Q: The target is an FHA domain-containing protein from Gemmata, possibly just one domain of it: MNDLEQHAVHQTIPATDPADHQPTAPAVPAVKPKLVVLRGMRIGAEYPVYEGRNVIGRFADKPVDIDLVSQESVEQIWCSRQHAVLVLDDGNVQIEDLNSLNGTWLNGVRVRAGQPRPVKPGDVVQIGTVQMRLMLV

The starting binder is this nanobody: QVQLQESGGGLVQPGGSLRLSCIASGRTSGILFTGWFRQVPGKERTFVSGINFNQDLTYYVNSVKGRFTISRDRAKNTVYLQMNSLKPEDTAVYYCAAFLRSSNTYYWGQGTQVTVSS

Modelled complex:
């Protein structure tokens, strides 16, 4: 089992534990955040969001975590190859534009490179013309 | 971490076929993308084909579309490149590369030689 599990890169730092340290409550089922497409060529498509950086864009020479190729026609491409990044850190989600040609928006407000913005469940991100809602279940 | 082992290269006549295999071992759950690159002596490595593990999307450089097929066997942690209708211009060392999200970079196999010669 688990040959396919991602190696956890972060070091587990032992707490300086008092003698009463115990395992906390039983493992909580993992929250599985996802982007659900509201506007695009495949409405309702779901893209899982994983811990750490999730690059949104279109494949060229460097892979992206979320490839929006299916959301745009070959004649109307608004998504940049490296368009935006969604960072998941222990349930906290942020989005940052990666100097995209056609922009990144959060609830209709422009997100610029170098200015990451927090994203809450139910928020709508727009990548070029593609709109997606962040869901946490 | 992750180790990649290529196999399946060799000498083949024009119009022939070869099937390359790339077996991944170690901590493979973090692989986002596995692809094949090729290198001719004196030139840079160039992309040939790849598969995105999140969406099962496949990608091909135009010169191999219709001739090469990439596929994945999840149970064996193996990615295959079926190469049909081979041409002398396909002669190169073929490298398997796995892109890991955590390191944001490719890890490379040792390469396998493909020679297409009449």
């Amino acid at each position: 089992m688990n040959d396919l599990e991602q190696h956890a890169v972060h070091q587990t730092i032992p707490a300086t534990d008092p003698a009463d340290h115990q395992p906390t409550a039983p493992a909580v089922p993992a929250v599985k955040p996802k982007l659900v497409v509201l506007r695009g060529m495949r409405i309702g498509a779901e893209y899982p969001v994983y811990e750490g950086r999730n690059v949104i864009g279109r494949f060229a020479d460097k892979p992206v975590d979320i490839d929006l190729v299916s959301q745009e026609s070959v004649e109307q491409i608004w998504c940049s190859r490296q368009h935006a990044v969604l960072v998941l850190d222990d349930g906290n989600v942020q989005i940052e534009d990666l100097n995209s040609l056609n922009g990144t928006w959060l609830n209709g407000v422009r997100v610029r490179a170098g200015q990451p913005r927090p994203v809450k469940p139910g928020d709508v991100v727009q990548i070029g013309t593609v709109q997606m809602r962040l869901m946490l279940v | 971490q992750v180790q990649l082992q290529e196999s399946g290269g060799g000498l083949v006549q024009p119009g022939g076929s070869l099937r390359l295999s790339c077996i991944a071992s170690g901590r493979t759950s973090g692989i986002l993308f596995t692809g094949w690159f090729r290198q001719v002596p004196g030139k840079e490595r160039t992309f040939v084909s790849g598969i995105n593990f999140n969406q099962d999307l496949t990608y091909y450089v135009n010169s191999v579309k219709g001739r090469f097929t990439i596929s994945r066997d999840r149970a064996k942690n193996t990615v295959y490149l079926q190469m049909n209708s081979l041409k002398p211009e396909d002669t190169a060392v073929y490298y398997c590369a796995a892109f890991l999200r955590s390191s944001n970079t490719y890890y490379w196999g040792q390469g396998t030689q493909v020679t297409v010669s009449s």

How does it sit?

A: Binder L32, F33, F99 and Y106 gather around target P63, while F33, F47 and Y59 lie against target F59. CDR2 hydrogen-bonds to the backbone of target V64, D65 and D67, and R101 in CDR3 forms a salt bridge with D65. Numbering is sequential along each chain, not by an antibody scheme. All structures and binding outcomes here are computed, not measured.

Q: What do R27L in CDR1 and Y106W in CDR3 do?

A: Together they are predicted to be helpful, so this candidate becomes the reference, the design that changes build on and are judged against. Position 27 has no lasting contact either way, and W106 rests on target P63 as the tyrosine does. The binder shifts, but the contacts don't explain the gain.

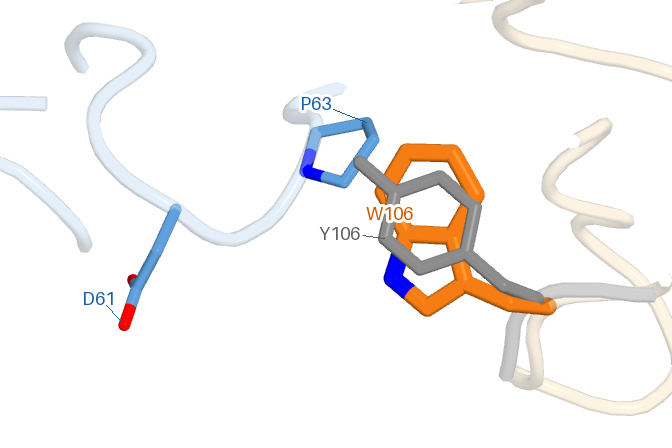
Y106W by target D61 and P63, with the old binder laid onto the new pose, the old side chain gray, the new orange and target residues blue. Throughout, dashed lines are the polar contacts of just the one model drawn; the text follows the consensus of the predictions, so the two can differ.

Q: And T58L in CDR2 with N104R in CDR3?

A: The pair is predicted to be helpful and joins the reference. T58 only grazes target H7 and V9, whereas L58 lies against target Q11. N104 just brushes target K62, but R104 reaches target V55 and forms a salt bridge with D65. That attraction may outweigh the nearby positive charge of target R53.

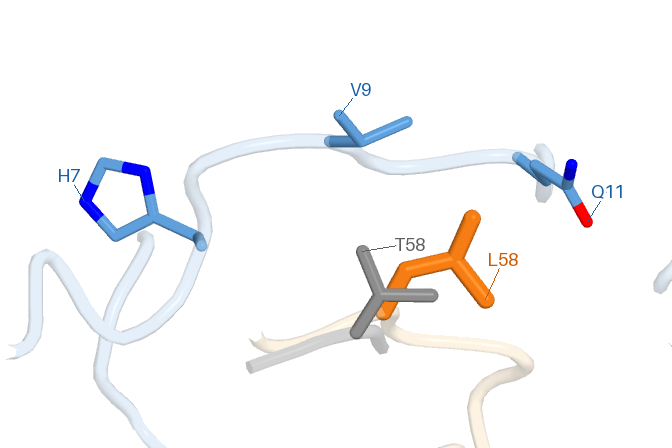
T58L with target H7, V9 and Q11.

Q: What about F33Y in CDR1, with F99R and R101E in CDR3?

A: This set is predicted to be harmful and is dropped. In a shifted pose, Y33 leaves target F59 and P63 for V64 and D65. R99 leaves target K62 and P63 and takes over the D65 salt bridge, while E101 pairs with target K32. Removing two rings from P63 may cost more than the new bonds return.

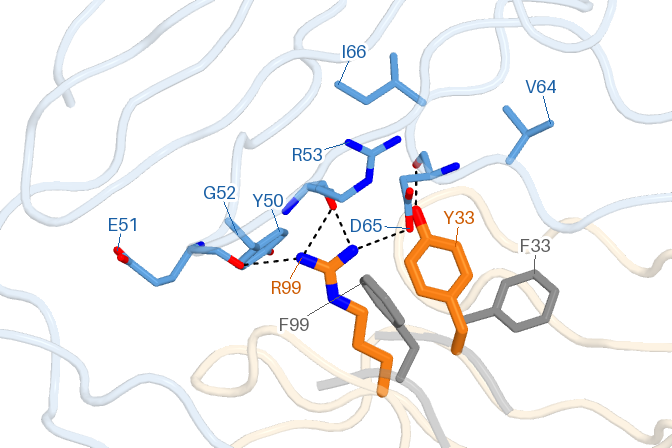
F99R and F33Y near target E51, R53 and D65, with the old binder laid onto the new pose.

Q: How do N54M in CDR2 and R104D fare?

A: They are predicted to be harmful, so the reference stands. M54 still touches target Y50 but loses the hydrogen bond to the D65 backbone. D104 abandons target V55 and D65 for K62, plausibly because the two aspartates repel each other.

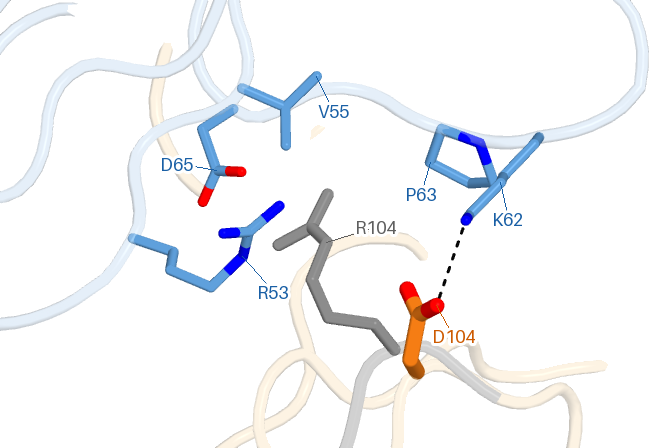
R104D among target V55, K62 and D65.

Q: Suppose the changes are F33I and N54W?

A: That candidate is predicted to be harmful and is set aside. I33 keeps target F59 and P63, and W54 keeps target Y50. However, the binder moves, and its positions 52 and 54 lose their hydrogen bonds to the target backbone, a possible cause.

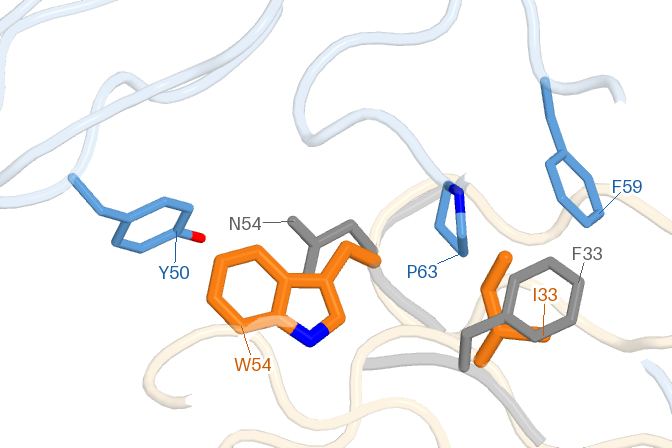
N54W and F33I by target Y50, F59 and P63, with the old binder laid onto the new pose.

Q: What comes of N52Q, N54I and D56N, all in CDR2?

A: The trio is predicted to be helpful and is carried forward. I54 gives up the hydrogen bond to the target D65 backbone but nestles against target P48, Y50 and D65. The longer Q52 bonds to the backbone of both V64 and D65, apparently freeing position 54 to be hydrophobic. Position 56 stays peripheral. No single change can be credited.

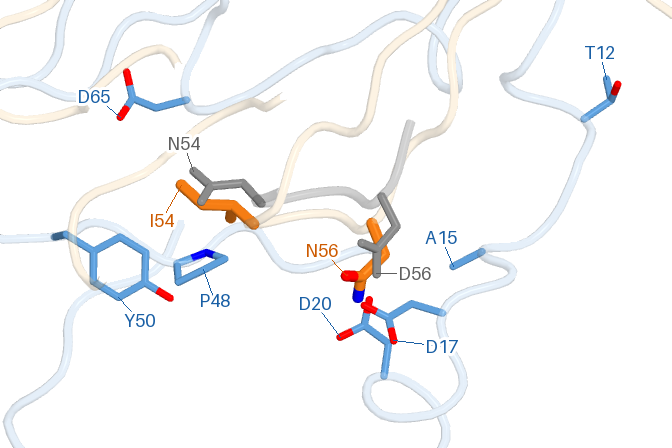
N54I and D56N with target A15, P48, Y50 and D65.

Q: And N56G and L57I in CDR2, plus R104K?

A: These are predicted to be very harmful and are not kept. G56 remains marginal, and I57 trades target Q11 for V69 while keeping D67. K104 retains the salt bridge with target D65 but loses V55, and binder Q52 loses its D65 bond as the pose moves. Positive charge alone may not be enough at 104.

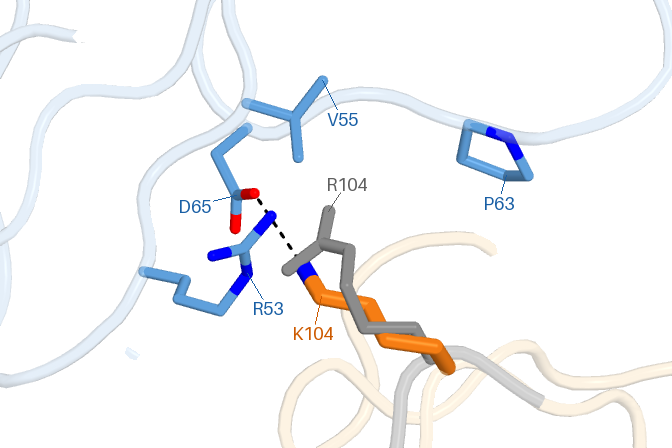
R104K beside target R53, V55 and D65.

Q: What about N56F, L57F and R104Q?

A: The combination is predicted to be strongly harmful, leaving the reference in place. F56 only skims the target, and F57 adds target T12 and V69 to its contacts. Neutral Q104 loses both target V55 and the D65 salt bridge, which the added packing seemingly cannot offset.

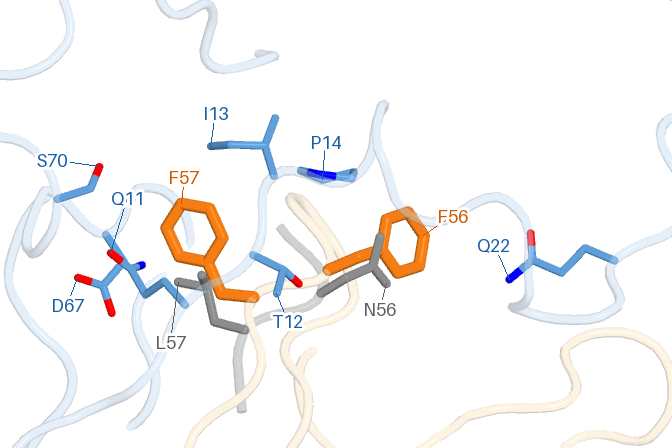
L57F and N56F near target Q11, T12, P14 and D67.

Q: How about L32I in CDR1 with Q55H in CDR2?

A: Predicted to be harmful, this pair is discarded. I32 keeps target D65 but loses P63. H55 bonds to the backbone of target E46 instead of D67, and binder Q52 and I54 both lose contact with target D65. CDR2 appears to be pulled out of register.

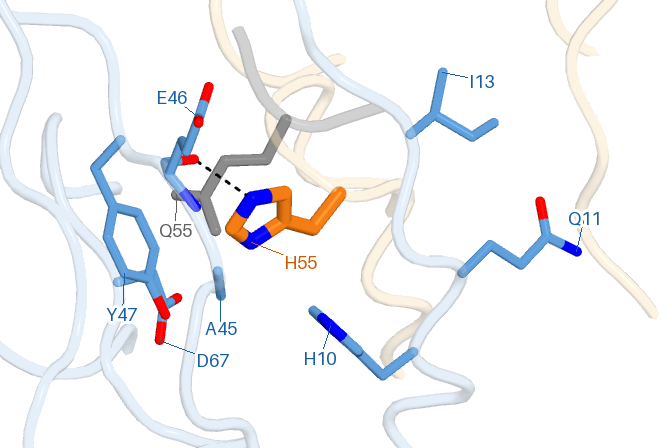
Q55H with target H10, E46, Y47 and D67.

Q: What do N56D and L57I do with S103T in CDR3?

A: They are predicted to be harmless but bring no gain, so the reference stays. D56 hardly meets the target, I57 loses target Q11 but holds D67, and position 103 has no stable contact before or after. This suggests that L57I alone does not explain the large loss alongside N56G and R104K.

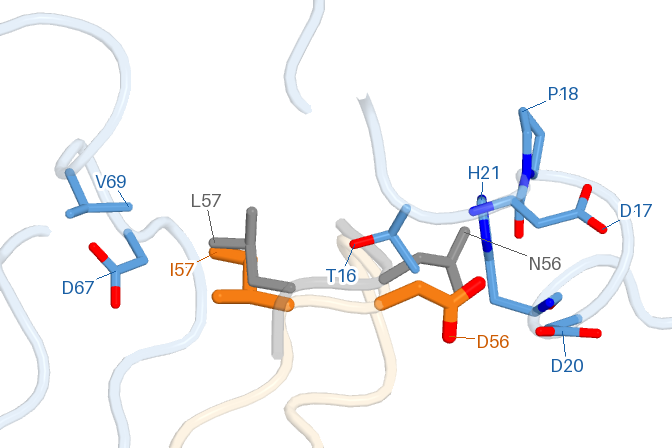
N56D and L57I near target T16, D67 and V69.

Q: And N56M and Y59R in CDR2, with F99M?

A: This candidate is predicted to be very harmful and is dropped. M56 is peripheral, and M99 keeps target K62 and P63. R59 stays on target F59, adds L4 and Q6, and replaces a hydrogen bond to D67 with a salt bridge. These contacts don't explain the loss, though two aromatic rings are gone and the pose shifts.

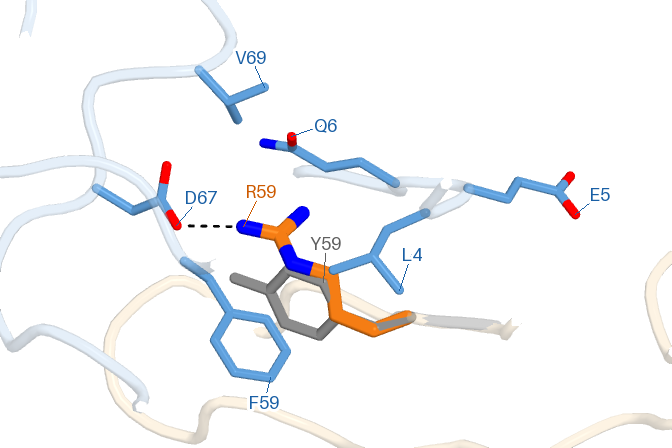
Y59R by target L4, Q6, F59 and D67, with the old binder laid onto the new pose.

Q: What happens with N56R and L58I?

A: The pair is predicted to be harmless, about level with the reference, and is not adopted. R56 goes from a glancing contact to a salt bridge with target D20, while position 58 only grazes the target either way. A salt bridge at the rim may add little because water competes for both charges.

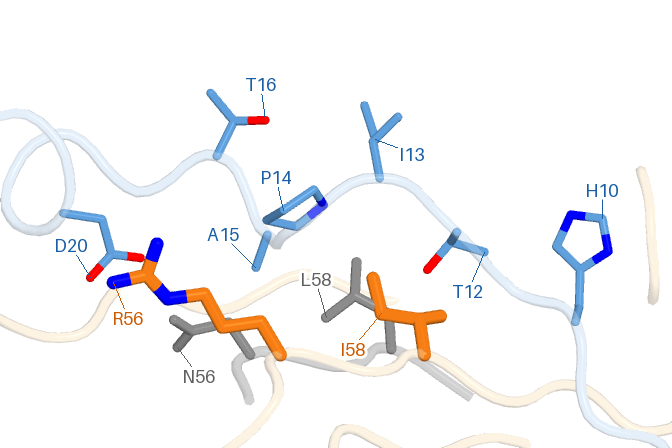
N56R and L58I with target I13, A15 and D20.

Q: What about F33R, L57I and R101M?

A: Together they are predicted to be severely harmful, and none is kept. The candidate cannot be placed reliably, so its contacts are unknown. It lacks the ring that covers target F59 and P63, and the arginine that pairs with target D65 and bonds to target N54 and the backbone of Y50, E51 and R53. Either loss could matter.

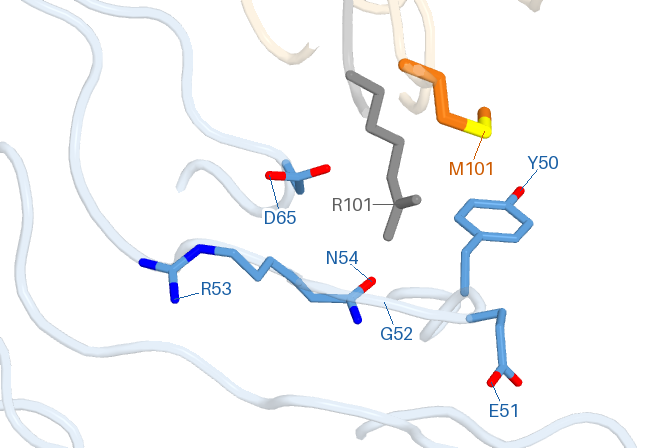
R101M near target Y50, E51, R53 and D65, with the candidate laid onto the reference pose.

Q: How do Y59F and F99Y fare?

A: They are predicted to be harmless, and the reference is unchanged. Binder F59 loses the hydrogen bond to target D67 but still lies against target F59. Y99 keeps target P63, though not K62. The rings seem to matter more than the hydroxyls.

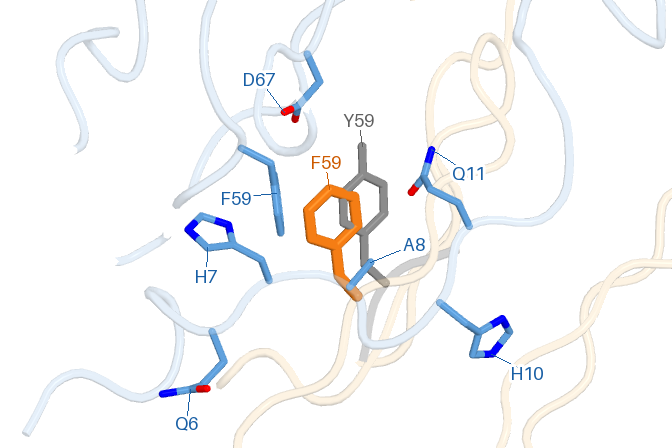
Binder Y59F beside target F59 and D67.

Q: And Y59R with R101Y?

A: That pair is predicted to be very harmful and is set aside. No trustworthy pose emerges. The likely costs are the ring against target F59 and the arginine's network around target D65, which an uncharged tyrosine is ill suited to replace.

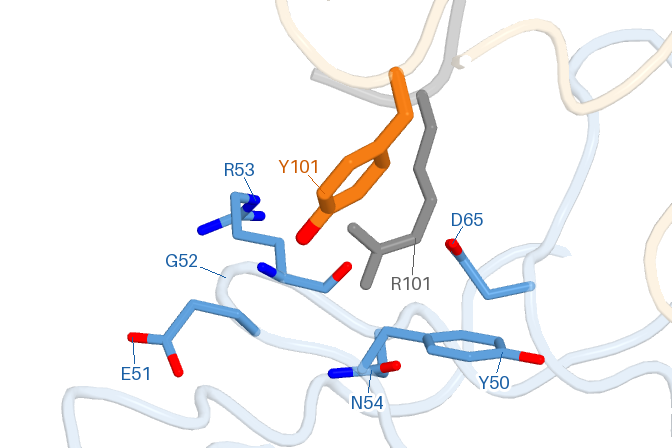
R101Y near target Y50, R53, N54 and D65, with the candidate laid onto the reference pose.

Q: Which design is best overall?

A: The one carrying R27L, N52Q, N54I, D56N, T58L, N104R and Y106W. It has a confidently modelled interface and is predicted to bind far better than the start: QVQLQESGGGLVQPGGSLRLSCIASGLTSGILFTGWFRQVPGKERTFVSGIQFIQNLLYYVNSVKGRFTISRDRAKNTVYLQMNSLKPEDTAVYYCAAFLRSSRTWYWGQGTQVTVSS

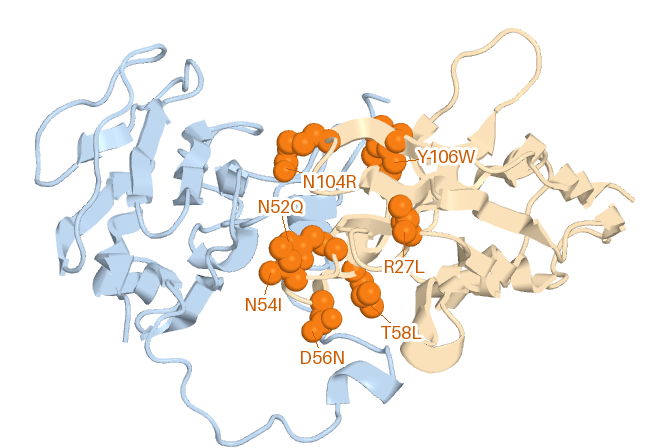
The whole final complex, with the target pale blue, the binder pale orange and side chains that differ from the start as orange spheres.

Q: What does this target want from a binder?

A: Because the changes come in groups, individual roles are inferred. The predictions favor arginines at binder 101 and 104, both paired with target D65. They favor aromatic rings at 33, 59, 99 and 106, helped by L32, over target F59 and P63. In CDR2 they favor glutamines at 52 and 55 bonding to the target backbone, with isoleucine at 54 against target P48 and Y50. Binder positions 56 to 58 and 103 look more tolerant. The predictions argue against replacing either arginine, putting charge on the aromatic patch, or losing CDR2's hydrogen bonds to the target backbone, even in exchange for extra contacts at the rim.